Nanobody mutations against a ferric uptake regulation protein

Target, the ferric uptake regulation protein from Hyphomicrobiales (possibly one domain of it): MSMPGTERRADPARPQRGRNRQLVLDALRGAGRPLGAYELLRQLRSEGLRSPLQVYRALDRLIEEGSVHKIESVSAYAVCTGAECGSGGPVVFAICTRCGQAAEARDPGLGQLLGRLARRQGFRLEASTVELSGLCEACAQG

Starting nanobody: QVQLQESGGGLVQPGGSLRLSCAASGTSSGLNFAGWYRQAPGKERELVASIFGYGGTKYAESVEGRFTISRDNVKNTLYLQMNSLKPEDTAMYYCRDLWSGSWGQGTQVTVSS

Predicted starting complex, target first:
Amino acid sequence: MSMPGTERRADPARPQRGRNRQLVLDALRGAGRPLGAYELLRQLRSEGLRSPLQVYRALDRLIEEGSVHKIESVSAYAVCTGAECGSGGPVVFAICTRCGQAAEARDPGLGQLLGRLARRQGFRLEASTVELSGLCEACAQG
Amino acid sequence: QVQLQESGGGLVQPGGSLRLSCAASGTSSGLNFAGWYRQAPGKERELVASIFGYGGTKYAESVEGRFTISRDNVKNTLYLQMNSLKPEDTAMYYCRDLWSGSWGQGTQVTVSS
């Protein structure tokens, strides 16, 4: 049942995929905190994102581009906020476990330390992330 | 090393407004985790407002609804808009970069009774 590949290579959903990527990016920017994939789906269903697959595909594209980070300890996603977004250096997340607020920073000295540790083990380091879980000052006081 | 300089303090009447600014230099990431603190005479320094890396904010109960923290990442500047000021808001106000722990020198806010 095959036809020449040119007809089947046309993807009428390409403009929609670019729109979905931008919608997800804008939602993450507006949230003020990391969001999970199902939170994104709920917020964007009225905009036409009907399935988790559409959200995950948009997130994968944004992560590949270096625009978004996944924060593994809370299974959530956030927009990269540093001037060196998209660089391969380590990122440090500080995450408040009570209110879900988070911040990120990069530290070249930590990157050098992690690189030396990996080399000592014969491991070629391609990426690294450090997640710090605790309470922000506001939550620790109250 | 991070250096912080506050400005915008002054004398205002009750019910008035002020906008504080905190200019940062020497930071590689800007003020993406920062806060405003205040210290009244004879009291300990207290957290007034915080801003987090993705734009979320938190406020002390005594200022919620009246004060707004914001930042301009291009200018590396943190702001505190203070509205409906009360005599109990009289204090030295400090900004702090929470990643480095650095403090500014402070700017005085005096709300006359």

The site centers on the target's Q101 to A105 strand, with neighboring strands, loop residues G32, P34 and T81, and a helix bearing E137 and A138. The binder's N32, F33, F52, G53 and W99 line the central strand, its Y54 reaches across to the loops, and its framework residues Y37, L47 and K58 meet the helix.

Numbering is sequential along each chain and follows no antibody scheme. All structures and outcomes here are computed predictions, and none comes from an experiment. Each variant is made from and compared with the running best, initially the starting nanobody.

Variant 1. L to F at position 98, in CDR3, is predicted to improve binding greatly. The leucine has no stable target contact, whereas the larger ring rests against target E137. That glutamate also gains a salt bridge with binder R96 and loses its contacts with binder Y37. This becomes the running best.

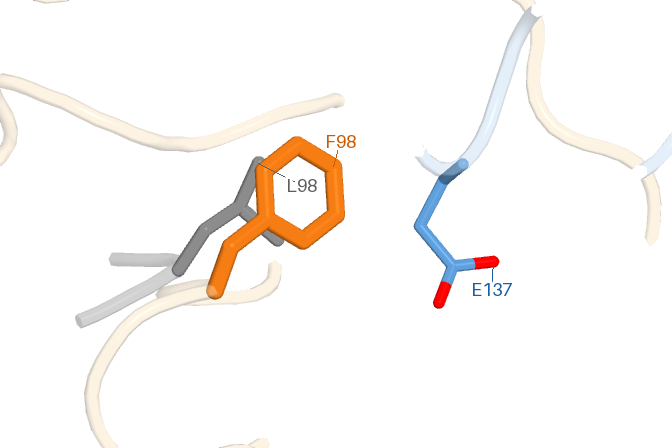
L to F at position 98 beside target E137, with the old side chain gray, the new one orange and target residues blue. In every panel, a dashed line is a polar contact in that particular model; some don't hold up in repeat predictions, and the text doesn't count them.

Variant 2. Y to N at position 54, in CDR2, is predicted to weaken binding sharply. The tyrosine touches target G32, P34, A78, T81, A102 and E104, and hydrogen-bonds to E104. The small, polar asparagine keeps only G32, and new hydrogen bonds elsewhere apparently cannot compensate.

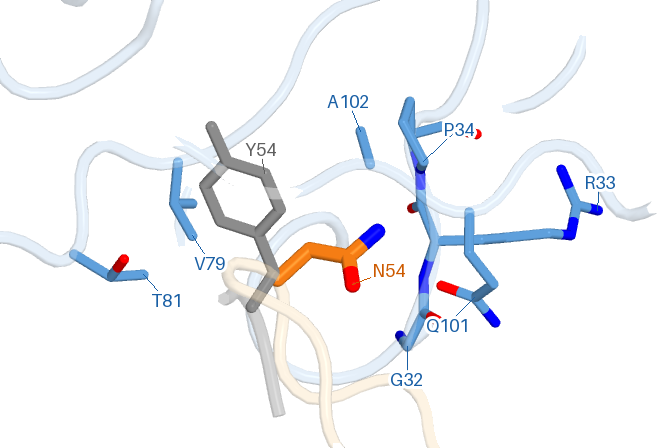
Y to N at position 54, with target G32, P34, T81 and A102.

Variant 3. R to F at position 96, in CDR3, is computed to be highly unfavorable. An uncharged ring cannot reproduce the arginine's salt bridge to target E137. That loss may contribute, but the variant cannot be placed reliably on the target, so its contacts are unknown.

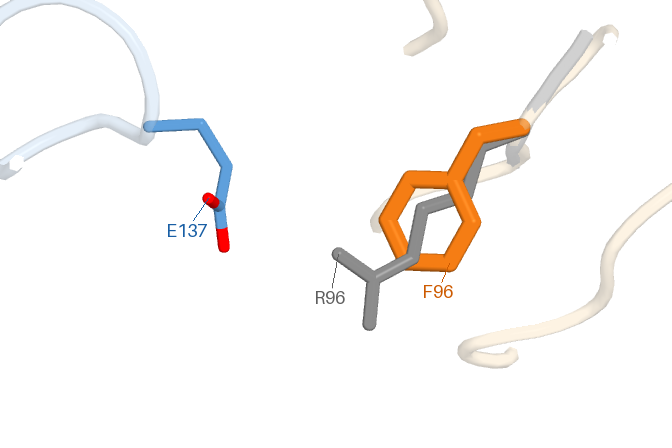
R to F at position 96, overlaid on the earlier design's pose near target E137.

Variant 4. With Y to F at position 54, predicted affinity falls. The ring keeps most of its neighbors and adds target F93 and A103, but loses G32 and the hydrogen bond to E104. This suggests that the tyrosine's hydroxyl is worth more than the added nonpolar contact.

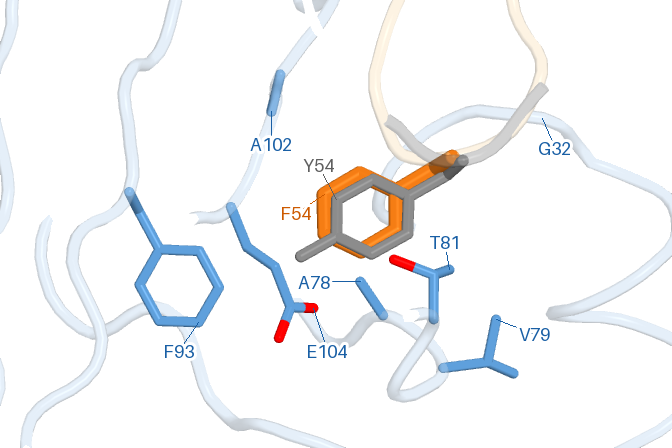
Y to F at position 54, with target G32, F93, A102 and E104.

Variant 5. F to L at position 52 and Y to M at position 54, both in CDR2, are together predicted to impair binding severely. The pair removes one ring lying against target Q101 and C136 and another spanning the loops and central strand. No dependable binding geometry emerges, and the two effects cannot be separated here.

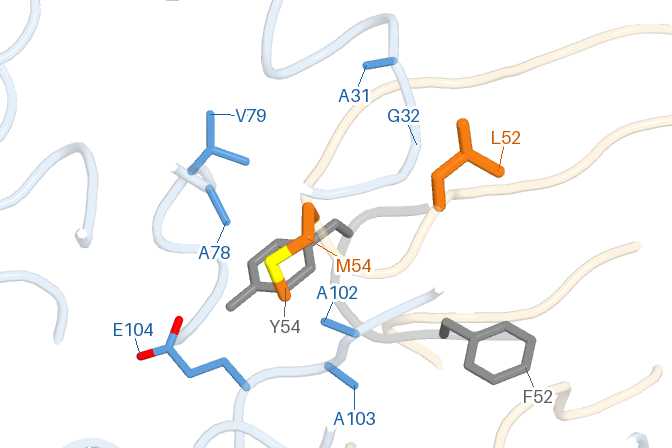
F to L at position 52 and Y to M at position 54, with target G32, A78, A102 and E104.

Variant 6. G to Q at position 56, in CDR2, brings a steep fall in predicted affinity. The glycine's backbone hydrogen-bonds to that of target G32. The loop may need glycine's compactness or unusual backbone angles, though the variant's placement is too uncertain to tell.

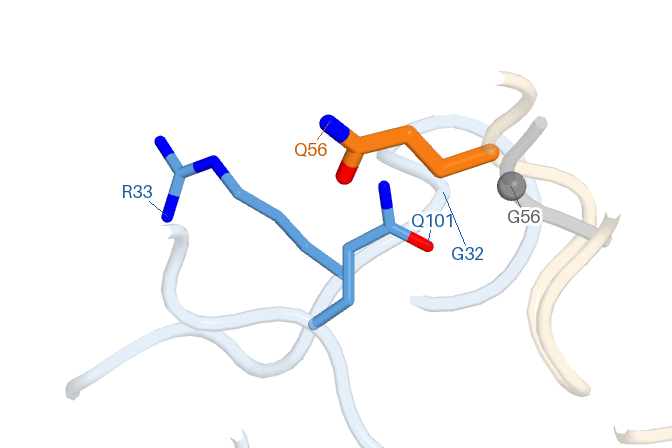
G to Q at position 56, with target G32, R33 and Q101.

Variant 7. S to G at position 29, in CDR1, combined with Y to F at position 54, is computed to be strongly unfavorable. Position 29 loses its glancing contact with target A105 and R106, while binder F54 remains well surrounded but cannot hydrogen-bond to target E104. The drop exceeds that of variant 4, suggesting an added cost from glycine, perhaps through a looser CDR1.

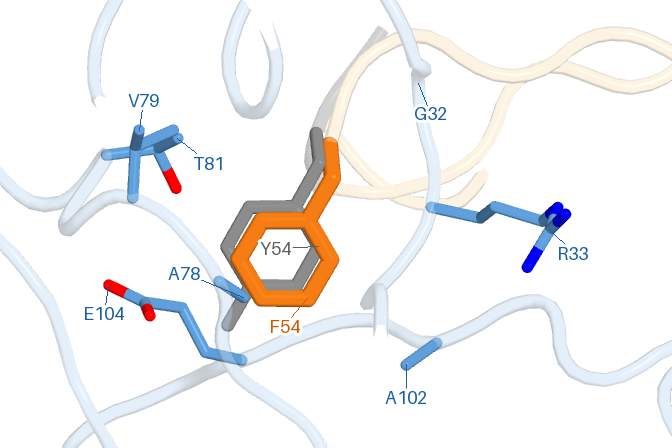
Y to F at position 54, with target G32, A78, T81 and E104.

Variant 8. W to F at position 99, in CDR3, is predicted to weaken binding greatly. Both rings contact target A94, A103, E104 and A105, but only tryptophan reaches V92. This largely nonpolar patch seems to need the broader ring.

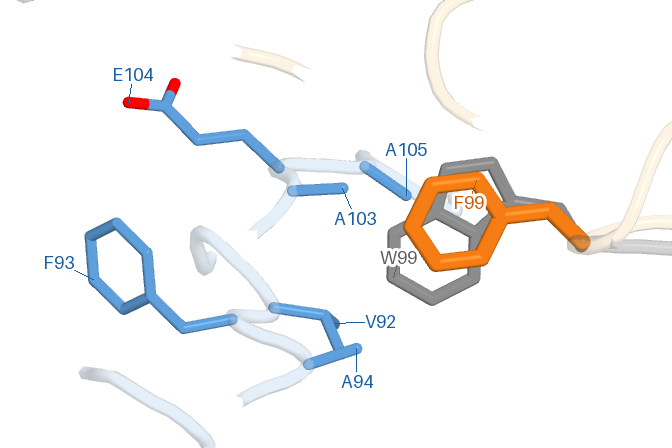
W to F at position 99, with target V92, A94 and A103 to A105.

Variant 9. Y to L at position 54 is predicted to impair binding. Leucine keeps target G32, P34 and A78 and adds R33 and V79, but gives up T81, A102 and E104. Its nonpolar bulk may explain why it costs less than asparagine, although it no longer reaches the central strand.

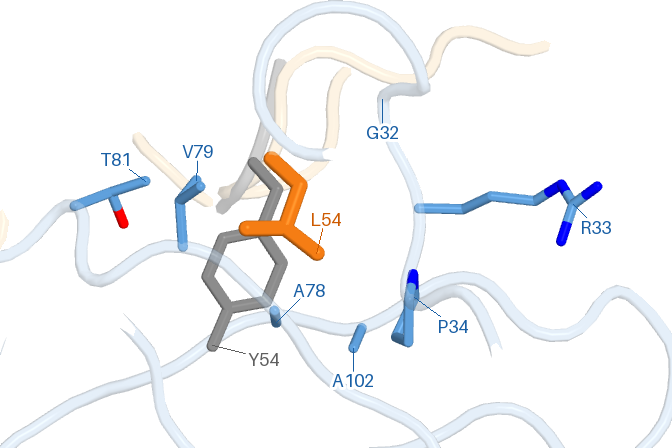
Y to L at position 54, with target G32 to P34, A78 and V79.

Variant 10. With G to F at position 53, in CDR2, predicted affinity falls sharply. The backbone hydrogen bond to target A102 survives, and the ring meets T81, A103 and E104. However, binder N32 loses its hydrogen bond to the target's E104 backbone, and binder Y54 and F98 lose target T81 and E137, respectively. The ring probably crowds its neighbors.

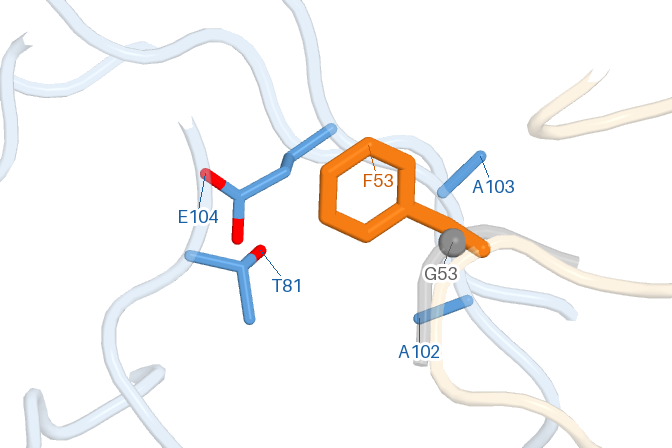
G to F at position 53, with target T81 and A102 to E104.

Variant 11. F to W at position 33, in CDR1, is predicted to strengthen binding. Tryptophan keeps target A103, adds A94 and hydrogen-bonds to E137. That glutamate also gains a hydrogen bond from binder S50 and contact with binder F52, while losing its salt bridge to binder R96. A ring bearing an NH donor seems suited to alanines beside an acid. The mutation joins F98 in the running best.

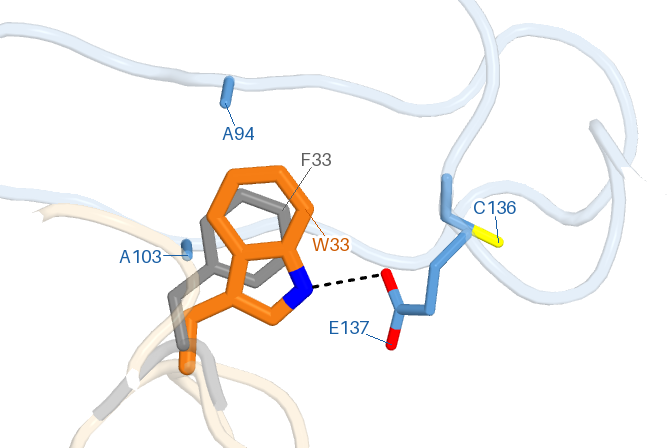
F to W at position 33, with target A94, A103, C136 and E137.

Variant 12. F to N at position 98 is computed to be very unfavorable. Asparagine only grazes target E137, where the ring rests in the running best, and the binder shifts. Despite new contacts elsewhere, binder W33 loses target A103 and its hydrogen bond to E137, and binder L47 also leaves that glutamate. Nonpolar bulk at 98 may help hold this arrangement.

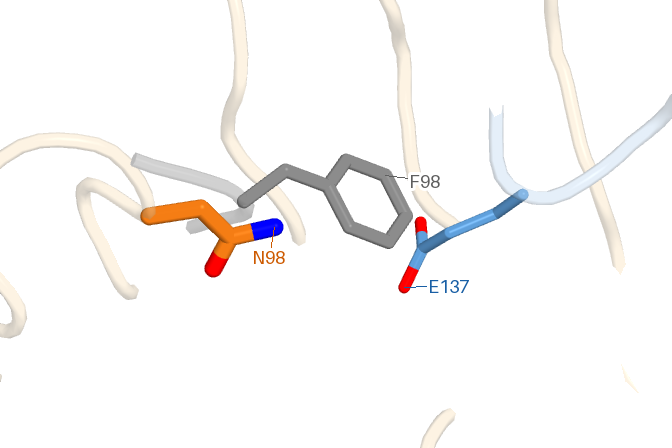
F to N at position 98, with target E137.

Variant 13. With G to S at position 53 and F to M at position 98, predicted affinity rises. Serine keeps the backbone bond to target A102, touches A103 and adds a hydrogen bond to the E104 backbone. Methionine preserves the contact with target E137. Binder W33, F52 and K58 gain contacts, while binder W99 loses target A94. Neither mutation is tested alone, so the credit stays with the pair, and both enter the running best.

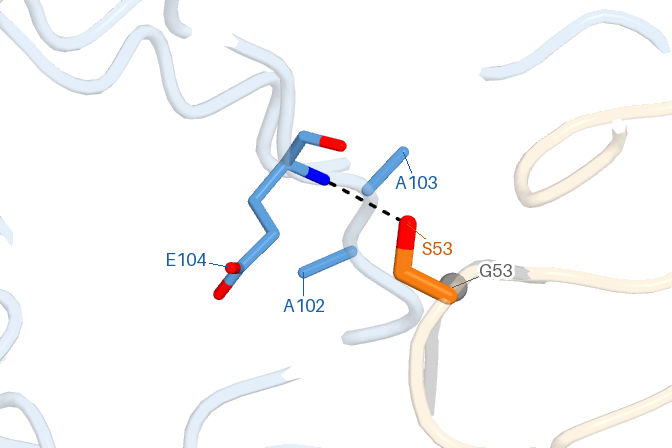
G to S at position 53, with target A102, A103 and E104.

Variant 14. W to M at position 99 is predicted to impair binding greatly. Methionine retains target E104 and A105 but loses V92 and A103, and binder W33 disengages from target E137. As with phenylalanine, a smaller side chain apparently covers too little of this patch.

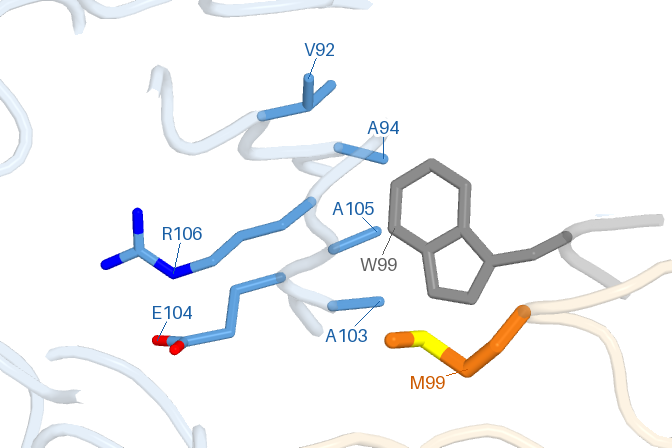
W to M at position 99, with target V92 and A103 to R106.

Variant 15. S to K at position 50, in CDR2, is predicted to weaken binding severely. A salt bridge replaces serine's hydrogen bond to target E137, but binder W33 and L47 both lose that glutamate. Although the charges match, the long lysine seems to displace more useful partners.

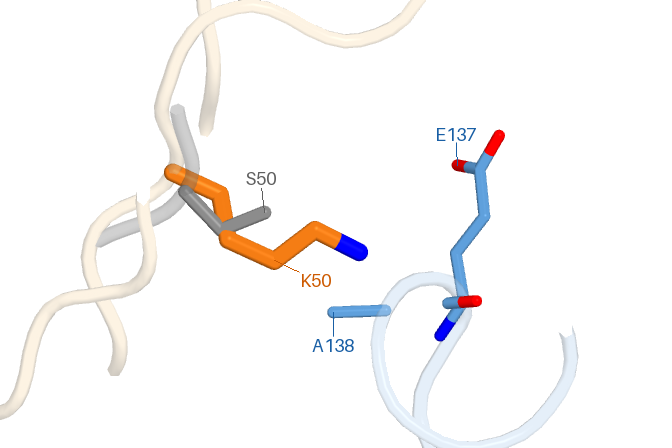
S to K at position 50, with target E137 and A138.

Variant 16. F to L at position 52, now alone, is computed to be highly unfavorable. Leucine holds target Q101 and A102 but loses C136 and E137. Binder Y37 engages that glutamate, while binder W33 and S50 lose their hydrogen bonds to it. The phenyl ring likely supports this network by spanning strand and helix.

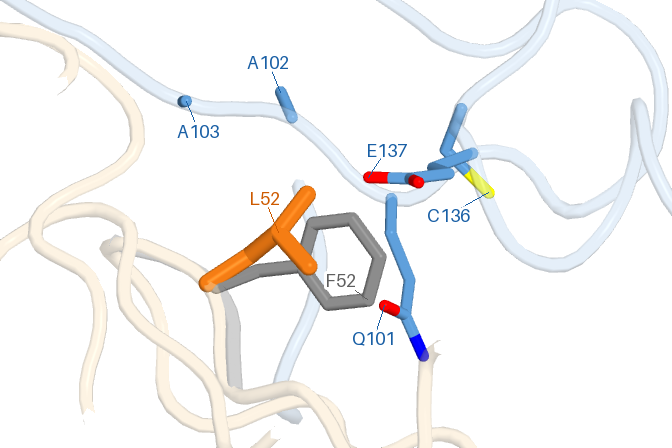
F to L at position 52, with target Q101, A102, C136 and E137.

Variant 17. A to G at position 34, in CDR1, leaves predicted affinity essentially unchanged. Alanine makes no lasting target contact, and glycine only brushes target E137. Binder S50 gains packing against that glutamate, while binder S29 loses target A105. The mutation is not carried forward.

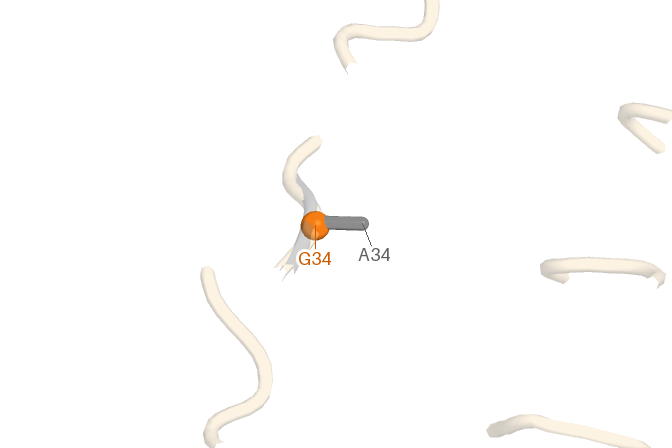
A to G at position 34, with no target residue near enough to draw.

The overall best is variant 13, which is predicted to bind far more strongly than the starting nanobody. Its net mutations are F to W at position 33, G to S at position 53 and L to M at position 98.

Final sequence: QVQLQESGGGLVQPGGSLRLSCAASGTSSGLNWAGWYRQAPGKERELVASIFSYGGTKYAESVEGRFTISRDNVKNTLYLQMNSLKPEDTAMYYCRDMWSGSWGQGTQVTVSS

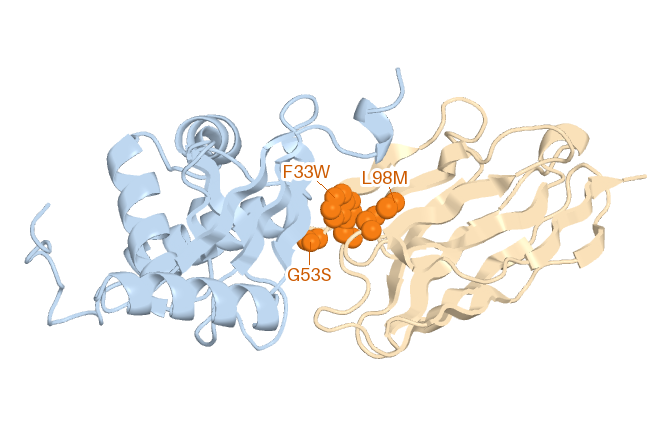
The final complex, with the target pale blue, the binder pale orange and side chains that differ from the start as orange spheres.

The predictions favor a binder that follows the target's central strand with backbone hydrogen bonds and covers the surrounding surface with aromatic rings. Binder Y54 supplies both a ring and a hydroxyl for target E104, binder W99 reaches target V92, and binder F52 links the strand to target C136 and E137. Every substitution tried at these positions lowers predicted affinity.

Around target E137, the predictions favor neutral hydrogen-bond donors, binder W33 and S50, with a nonpolar side chain at 98 that reaches the glutamate, either phenylalanine or methionine. Where the backbones meet, they favor small residues: glycine at 56, and glycine or serine at 53, the serine being tested only alongside M98. They disfavor a bulky ring at 53, glutamine at 56, asparagine at 54 or 98, phenylalanine in place of binder R96, and lysine at 50, whose new salt bridge comes at the expense of neighboring contacts.